A minibinder against a Roseobacteraceae peptide deformylase

Target sequence, peptide deformylase: MTDAPILPIDHPLMSEPSDPVTDFDGFIAELADEMFEVMDMAGGQGLAAVQIGVPLRLIVVDMPDAMGEQHRMALANPRIIARSDTMETREEGCLSLPDHELEVPRYTHIEVAFTHLTGEDDTLIAHGPLAVALQHEIDHTDGILFFDRVARLRRSRAAGYFAKPIPPQE

Starting minibinder, 78 residues: MREIFSAYREVAILLAEARASGGPSPEQAEALRRAAERYGYLRRRSPDAREEYANYLKSRIKRLGGPIAEELLRLIER

Folding the sequences together gives this model.
């Protein structure tokens, strides 16, 4: 295929919840490897499988935490099991909407339950850039896009507008 | 291995487009048949295209509903 592997943000698959991963054989590990390759070539720091047309609950990230330590990991069936009361607004982009960034409110601290590619369950506590990336990518697995988290923009999707690049905020 | 991802992707994309348009249209249905047939062919020839990944597609095909869903289920299982 000569087409770009990453779906545009307005593709209907991007608005659908993804399916749970139920088997942890070599296939899911190979999918994660492809996701890392696509993310790296696109210059991204996170990717959900649905963004490459595979609606499974699998995400990859390569982000520093608040301490500056780099985290490169794949998470199956990730879900937020605890979160801070406080939120922080940070600038976010999405590989499905290149060249556009939005200020998005996110929880400052989260605890995420997930399954490793080996099938072993685990949790992690994240804050800083890693917490933002995890929330962004977990939302993709629920069919939630980053502009859905910005109150003034939610009406664009509810009214059935085609997804259009949103100009950078002043 | 990438070929099976491409086949899975094509079916998933077409299913979502058909649902969003209130379809499938005849053109969408033909594209879906071709994509499902290709996936089923690759599945039979590859140990990596295991039953569990066909199950993921089955769930999405069933959500489409109707006689087309029954046809697509048969095609991915060939």
């Amino acid at each position: 295929m000569t087409d770009a592997p990453i779906l545009p943000i307005d593709h209907p698959l991007m608005s659908e919840p993804s399916d749970p991963v139920t088997d942890f054989d070599g296939f899911i590990a190979e999918l994660a490897d492809e996701m890392f390759e696509v993310m790296d070539m696109a210059g991204g720091q996170g990717l959900a499988a649905v963004q490459i047309g595979v609606p499974l609950r699998l995400i990859v990230v390569d982000m520093p935490d608040a301490m500056g330590e780099q985290h490169r990991m794949a998470l199956a069936n990730p879900r937020i099991i605890a979160r801070s009361d406080t939120m922080e607004t940070r600038e976010e982009g999405c590989l499905s909407l290149p060249d556009h960034e939005l200020e998005v409110p996110r929880y400052t601290h989260i605890e995420v339950a997930f399954t490793h590619l080996t099938g072993e369950d685990d949790t992690l506590i994240a804050h800083g850039p890693l917490a933002v990336a995890l929330q962004h990518e977990i939302d993709h697995t629920d069919g939630i896009l980053f502009f859905d988290r910005v109150a003034r923009l939610r009406r664009s999707r509810a009214a059935g507008y085609f997804a259009k690049p949103i100009p950078p905020q002043e | 291995m990438r070929e099976i991802f491409s086949a899975y992707r094509e079916v998933a994309i077409l299913l979502a487009e058909a649902r969003a348009s209130g379809g499938p249209s005849p053109e969408q249905a033909e594209a879906l048949r071709r994509a499902a047939e290709r996936y089923g062919y690759l599945r039979r020839r590859s140990p990596d295209a295991r039953e569990e990944y066909a199950n993921y597609l089955k769930s999405r095909i069933k959500r489409l509903g109707g006689p087309i869903a029954e046809e697509l289920l048969r095609l991915i299982e060939r």

The site centred on a hydrophobic patch formed by target F27, L31, V54, P55 and L56. Around it lay the target's acidic E16, D19, D23, E30, E34 and E37, with H11, P12 and L13 to one side. The binder met this surface with its first and third helices. All structures and outcomes here were computed, and none was measured. Each candidate was built on and compared with the baseline, the best design up to that point.

1. The M1H + A16Y + E17H candidate's predicted affinity for the target fell sharply, and it could not be placed reliably. In the starting design, binder M1 had rested on target E30, A16 had fitted against target P12 and L13, and E17 had hydrogen-bonded to target H11. Crowding by the tyrosine or loss of that hydrogen bond may have been responsible.

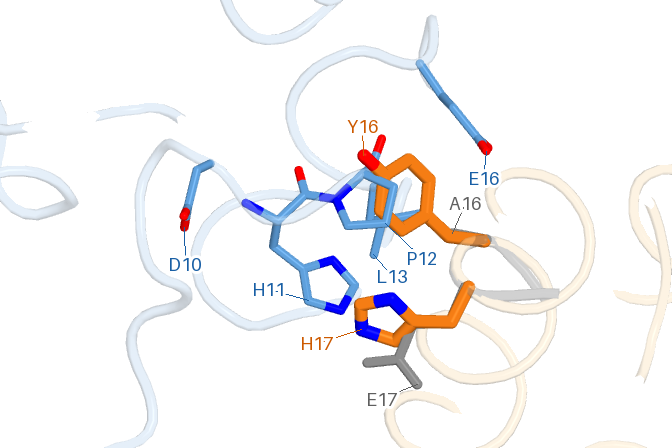
A16Y + E17H laid onto the earlier design's pose, with old side chains gray, new ones orange, and target D10, H11, P12, L13 and E16 blue. Each close-up shows one of several predicted models, with close polar atoms joined by dashes; a bond that most other predictions lack is treated as absent in the text.

2. Modelled engagement of the target by R9E + I13E waned greatly, leaving no dependable pose. Binder R9 had hydrogen-bonded to the backbone of target I52 and lain against G53, while binder I13 had contacted target H11. Two new carboxylates facing an acidic target probably added repulsion to the loss of those contacts.

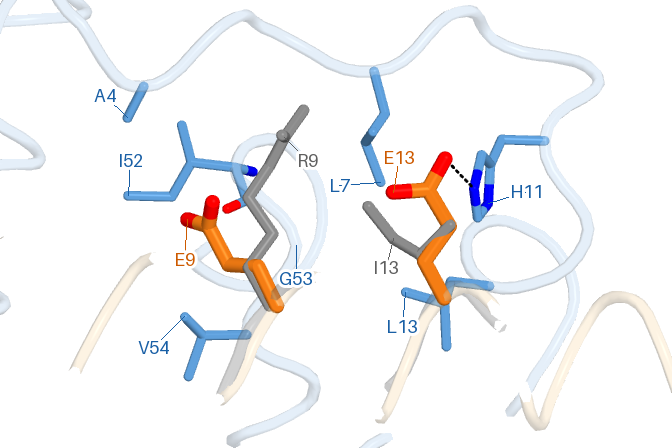
R9E + I13E with target A4, L7, H11, I52 and G53.

3. With R2H + D48Y + R60L in place, the binder was predicted to fall far short of the baseline, and its position became uncertain. Of the replaced residues, only R60 had made steady contacts: salt bridges to target E16 and D19, a hydrogen bond to the P17 backbone, and packing against P55. Leucine cannot supply the polar interactions, making R60L the likeliest cause.

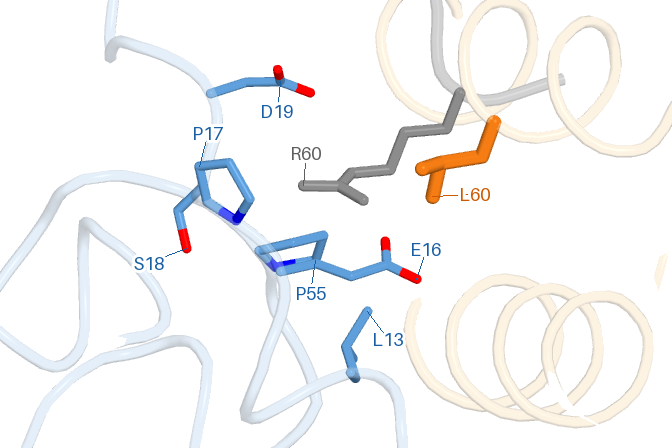
R60L with target E16, P17, D19 and P55.

4. For S6W + Y53M, the predicted outcome was essentially unchanged affinity. The tryptophan only grazed target T2, as the serine had grazed target M1, and binder M53 kept the tyrosine's contact with target F27. Binder R2 gained a salt bridge to target E30, without net benefit. The starting design remained the baseline.

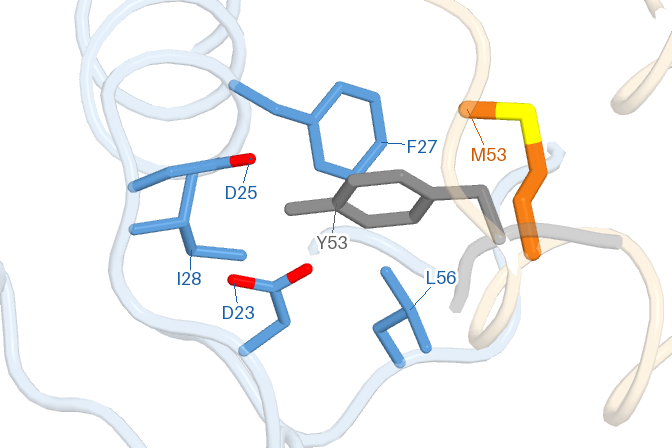
Y53M with target D23, F27 and L56.

5. Next came R50A + Y56F, and the result was a tighter predicted binder than the baseline. Without its hydroxyl, binder residue 56 gave up hydrogen bonding to target T22, but the ring now lay against target D19 and P20 as well as L56. Binder A50 sat against target D23, whereas the arginine had merely brushed D25, and binder R2 formed a salt bridge with target E30. Better packing may have outweighed the lost hydrogen bonds. Both substitutions were carried forward.

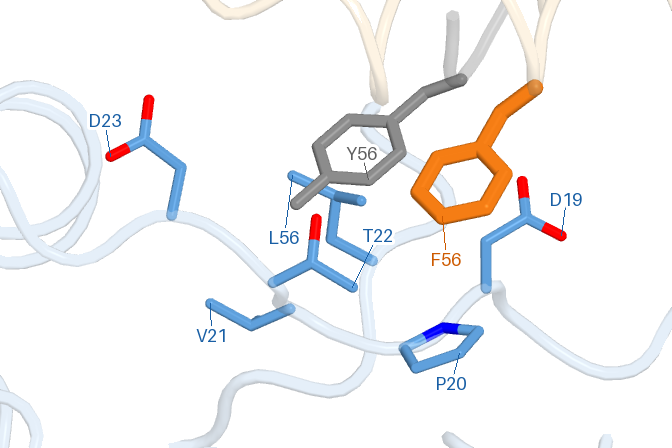
Y56F with target D19, P20, T22 and L56.

6. The F5W + D48H + F56W candidate's computed affinity increased. Binder W5 kept the contacts with target F27 and L31, reached V54 and L56, and hydrogen-bonded to the F27 backbone. Binder W56 left target L56 but stayed on D19 and P20, adding a hydrogen bond to the P20 backbone. Binder H48 only skimmed target D23 and D25. Indole offers a broad nonpolar face and an NH donor, which plausibly suited both tryptophan sites, although neither change was tested alone. This candidate became the baseline.

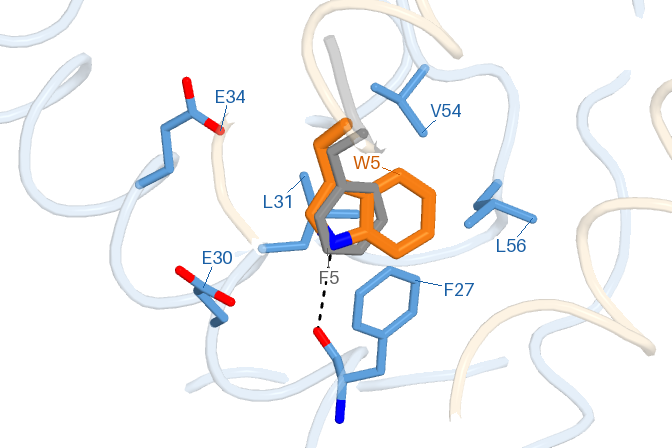
F5W with target F27, L31, V54 and L56.

7. Predicted engagement by W5L + I13V weakened markedly. Binder L5 still touched target F27, L31 and V54, but lost L56 and the backbone hydrogen bond. Binder V13 kept target H11 and no longer reached L7 or G53. The salt bridge from binder R2 to target E37 also went, as did the hydrogen bond from binder Y53 to target D23. The smaller side chains probably left the interface underfilled.

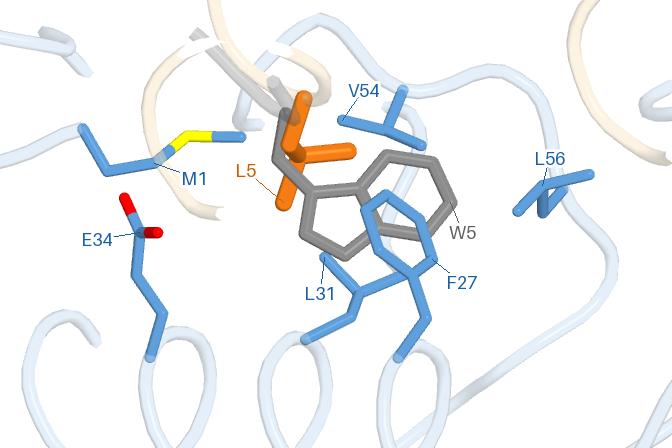
W5L with target F27, L31, V54 and L56.

8. With R2Y + R19S + E52R, the binder was expected to underperform the baseline. Binder R52 gained a salt bridge to target D23, and R19 had had little contact to lose. Binder R2, however, had formed salt bridges with target E30 and E37 and lain against E34, whereas the tyrosine hardly met the target. Binder W56 also lost its hold on target P20. The new charge pair apparently could not repay these losses.

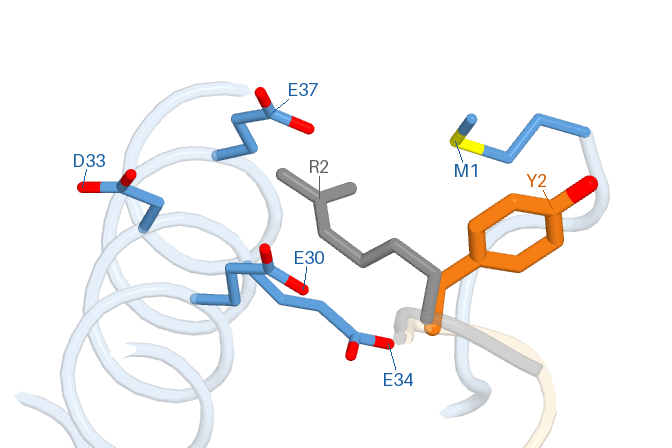
R2Y with target M1, E30, E34 and E37.

9. For A16I + Y53S, the prediction was a large loss of affinity. Binder I16 kept target P12 and L13 and added E16. Binder Y53 had packed against target D23, F27 and L56 and hydrogen-bonded to the D23 backbone, but serine scarcely reached D23. Binder W56 also lost target P20, and binder R60 its salt bridge to target D19. Removing the ring probably left a gap, though extra bulk at binder position 16 could also have disturbed the fit.

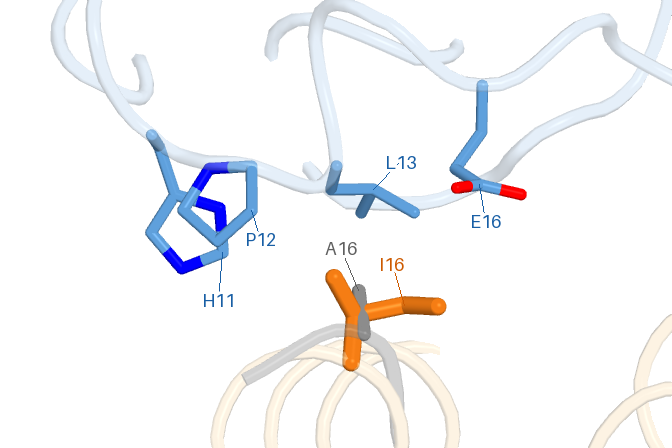
A16I with target H11, P12, L13 and E16.

10. The combination W5F + E52F + W56Y gave a far looser predicted binder. Binder positions 5 and 56 returned to their starting residues. F5 lost target F27 and L56 and shifted toward A4, E34 and I52, while binder Y56 traded target D19 and P20 for T22 and L56. Binder F52 added contact with target F27, and binder R63 paired with target D19. The loss despite these gains supported a role for the tryptophans, without excluding harm from E52F.

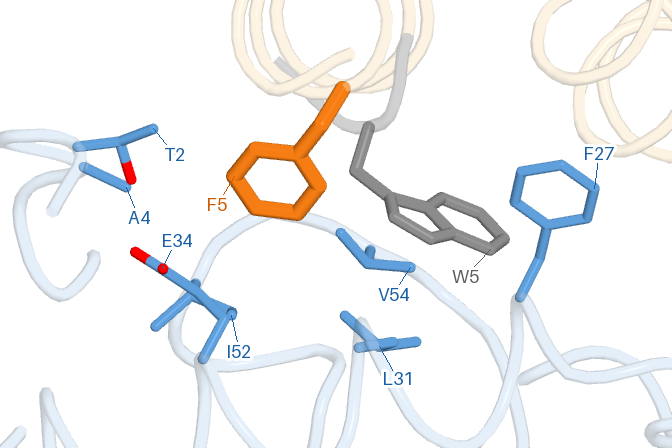
W5F with target A4, F27, L31, E34, I52 and V54.

11. The I13V + E17K + Y53M candidate's predicted affinity dropped steeply, and no trustworthy pose emerged. Lysine removed the carboxylate that had hydrogen-bonded to target H11, valine shortened the side chain lying against target L7, H11 and G53, and methionine lacked tyrosine's hydroxyl for bonding to the target D23 backbone. Y53M had been tolerated in candidate 4, which pointed toward the other two substitutions, although that was on an earlier baseline.

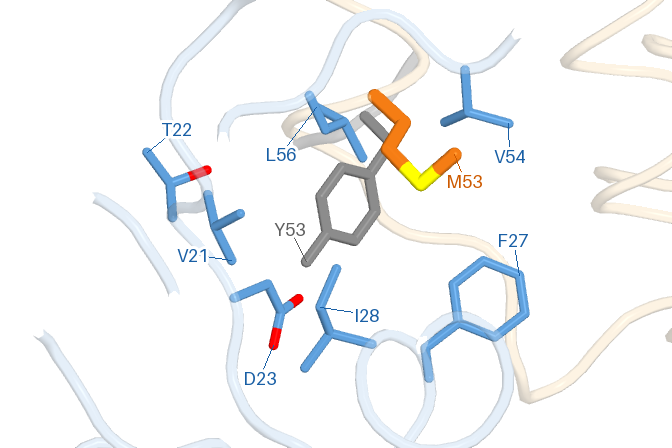
Y53M laid onto the earlier design's pose, with target D23, F27 and L56.

12. Computed engagement by Y8R + E17D + A20S fell away badly, with no well-defined complex. Binder Y8 had covered target V54, so arginine brought a charge to a nonpolar surface. Aspartate shortened the reach toward target H11, and serine put a hydroxyl where alanine had met target P12. Any of these could have contributed.

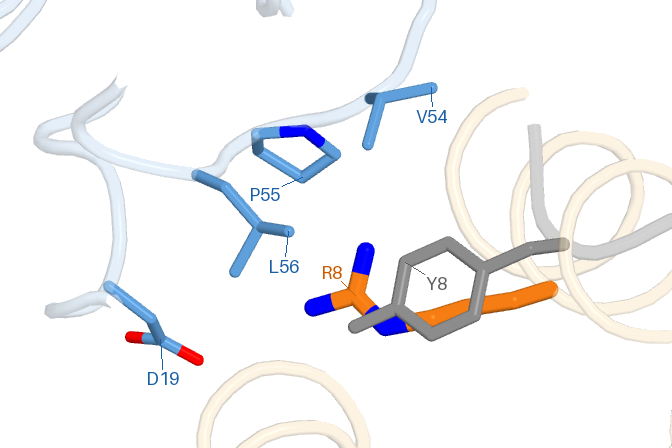
Y8R with target D19, V54, P55 and L56.

13. With R9P + A49D in place, the binder was predicted to trail the baseline by a wide margin and could not be positioned with confidence. Binder R9 had paired with target E34, hydrogen-bonded to the I52 backbone and touched A4 and G53. Proline removed that side chain and probably distorted the first helix. Binder A49 had sat against target F27, likely a poor neighbour for a carboxylate.

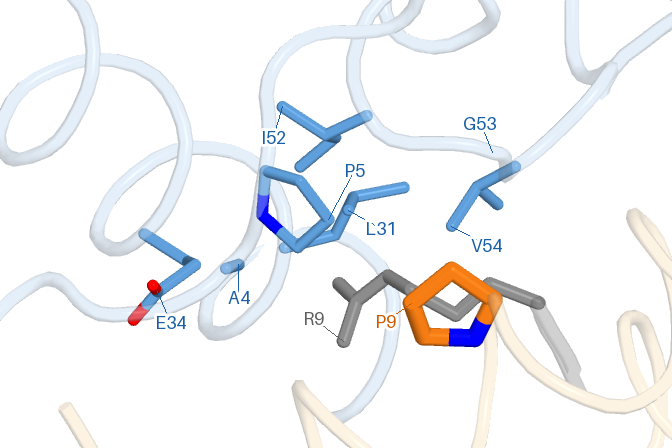
R9P with target A4, E34, I52 and G53.

14. For E17D + E52A, the computed outcome was a large drop in affinity. Binder D17 still hydrogen-bonded to target H11 but no longer packed against it, and binder A52 made only glancing contact with target T22 and D23. Binder W56 exchanged its hydrogen bond to target P20 for a backbone one to D19. Shorter side chains may have loosened the fit, but these modest changes did not fully explain so large a loss.

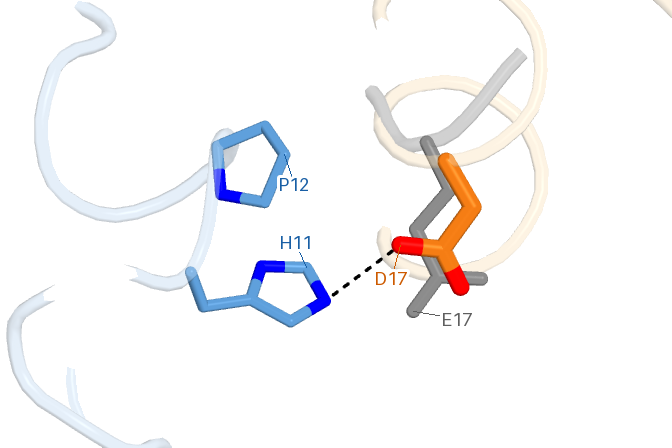
E17D with target H11 and P12.

15. Next was M1L + R2K + R60Y, which gave a looser predicted binder than the baseline. Binder L1 preserved the contacts with target F27 and E30. Binder K2 made no lasting contact despite keeping the charge, suggesting that arginine's reach and forked guanidinium mattered. Binder Y60 hydrogen-bonded to target E16 but gave up the salt bridges and the contacts with P17 and P55. Binder W56 again lost target P20.

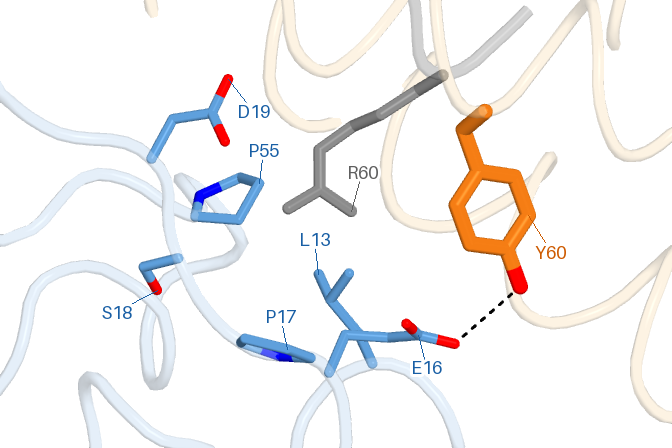
R60Y with target E16, P17, D19 and P55.

16. The W5I + A12K + W56L candidate's modelled affinity decreased greatly, and its placement was unreliable. Aliphatic side chains could not reproduce the tryptophans' hydrogen bonds to the backbones of target F27 and P20. Lysine also put a long, charged side chain where binder A12 had fitted against target P55, which may have compounded the loss.

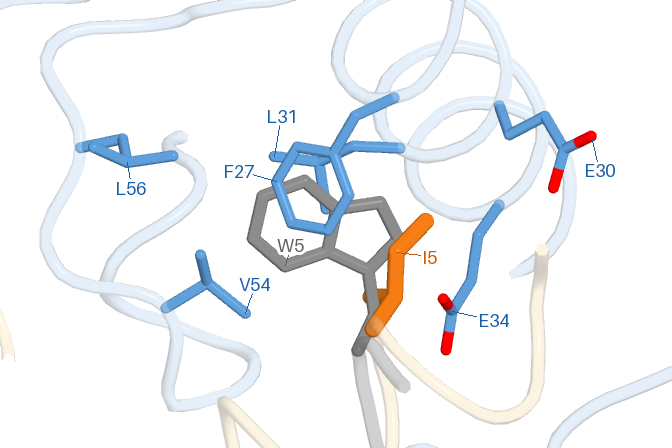
W5I with target F27, L31, V54 and L56.

The best design overall was candidate 6, which differed from the start by F5W + D48H + R50A + Y56W. It was predicted to bind far better than the starting design, with a confidently modelled interface.

Final sequence: MREIWSAYREVAILLAEARASGGPSPEQAEALRRAAERYGYLRRRSPHAAEEYANWLKSRIKRLGGPIAEELLRLIER

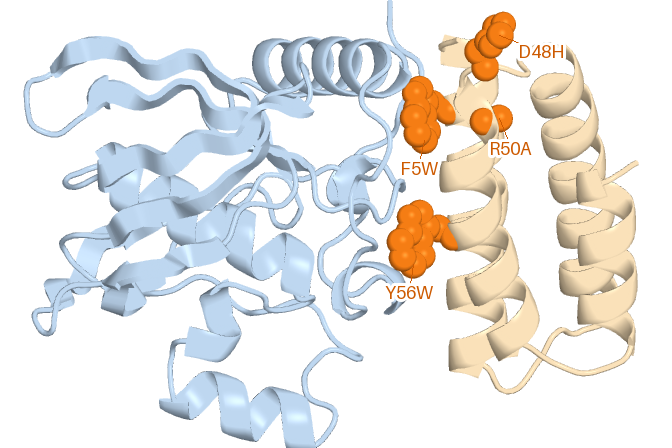
The whole final complex, with the target pale blue, the binder pale orange and the side chains that differ from the start as orange spheres.

The predictions favored aromatic side chains that both covered the target and hydrogen-bonded to its backbone: binder W5 on the patch around target F27 and L31, binder Y53 at target D23 and F27, and binder W56 at target D19 and P20. Along the acidic rim they favored arginine, with binder R2 paired to target E30 and E37, R9 to target E34, and R60 to target E16 and D19. The binder's first helix completed the fit with Y8 on target V54 and the full reach of I13 and E17 at target H11, while alanines at binder positions 12, 16, 20 and 49 sat close against nonpolar surface.

The predictions disfavored candidates that shrank the main packing residues, replaced those arginines or binder E17, placed charge against the hydrophobic patch, enlarged those alanines or put proline in the first helix. Because substitutions always came in groups, each preference at a single position remains an inference.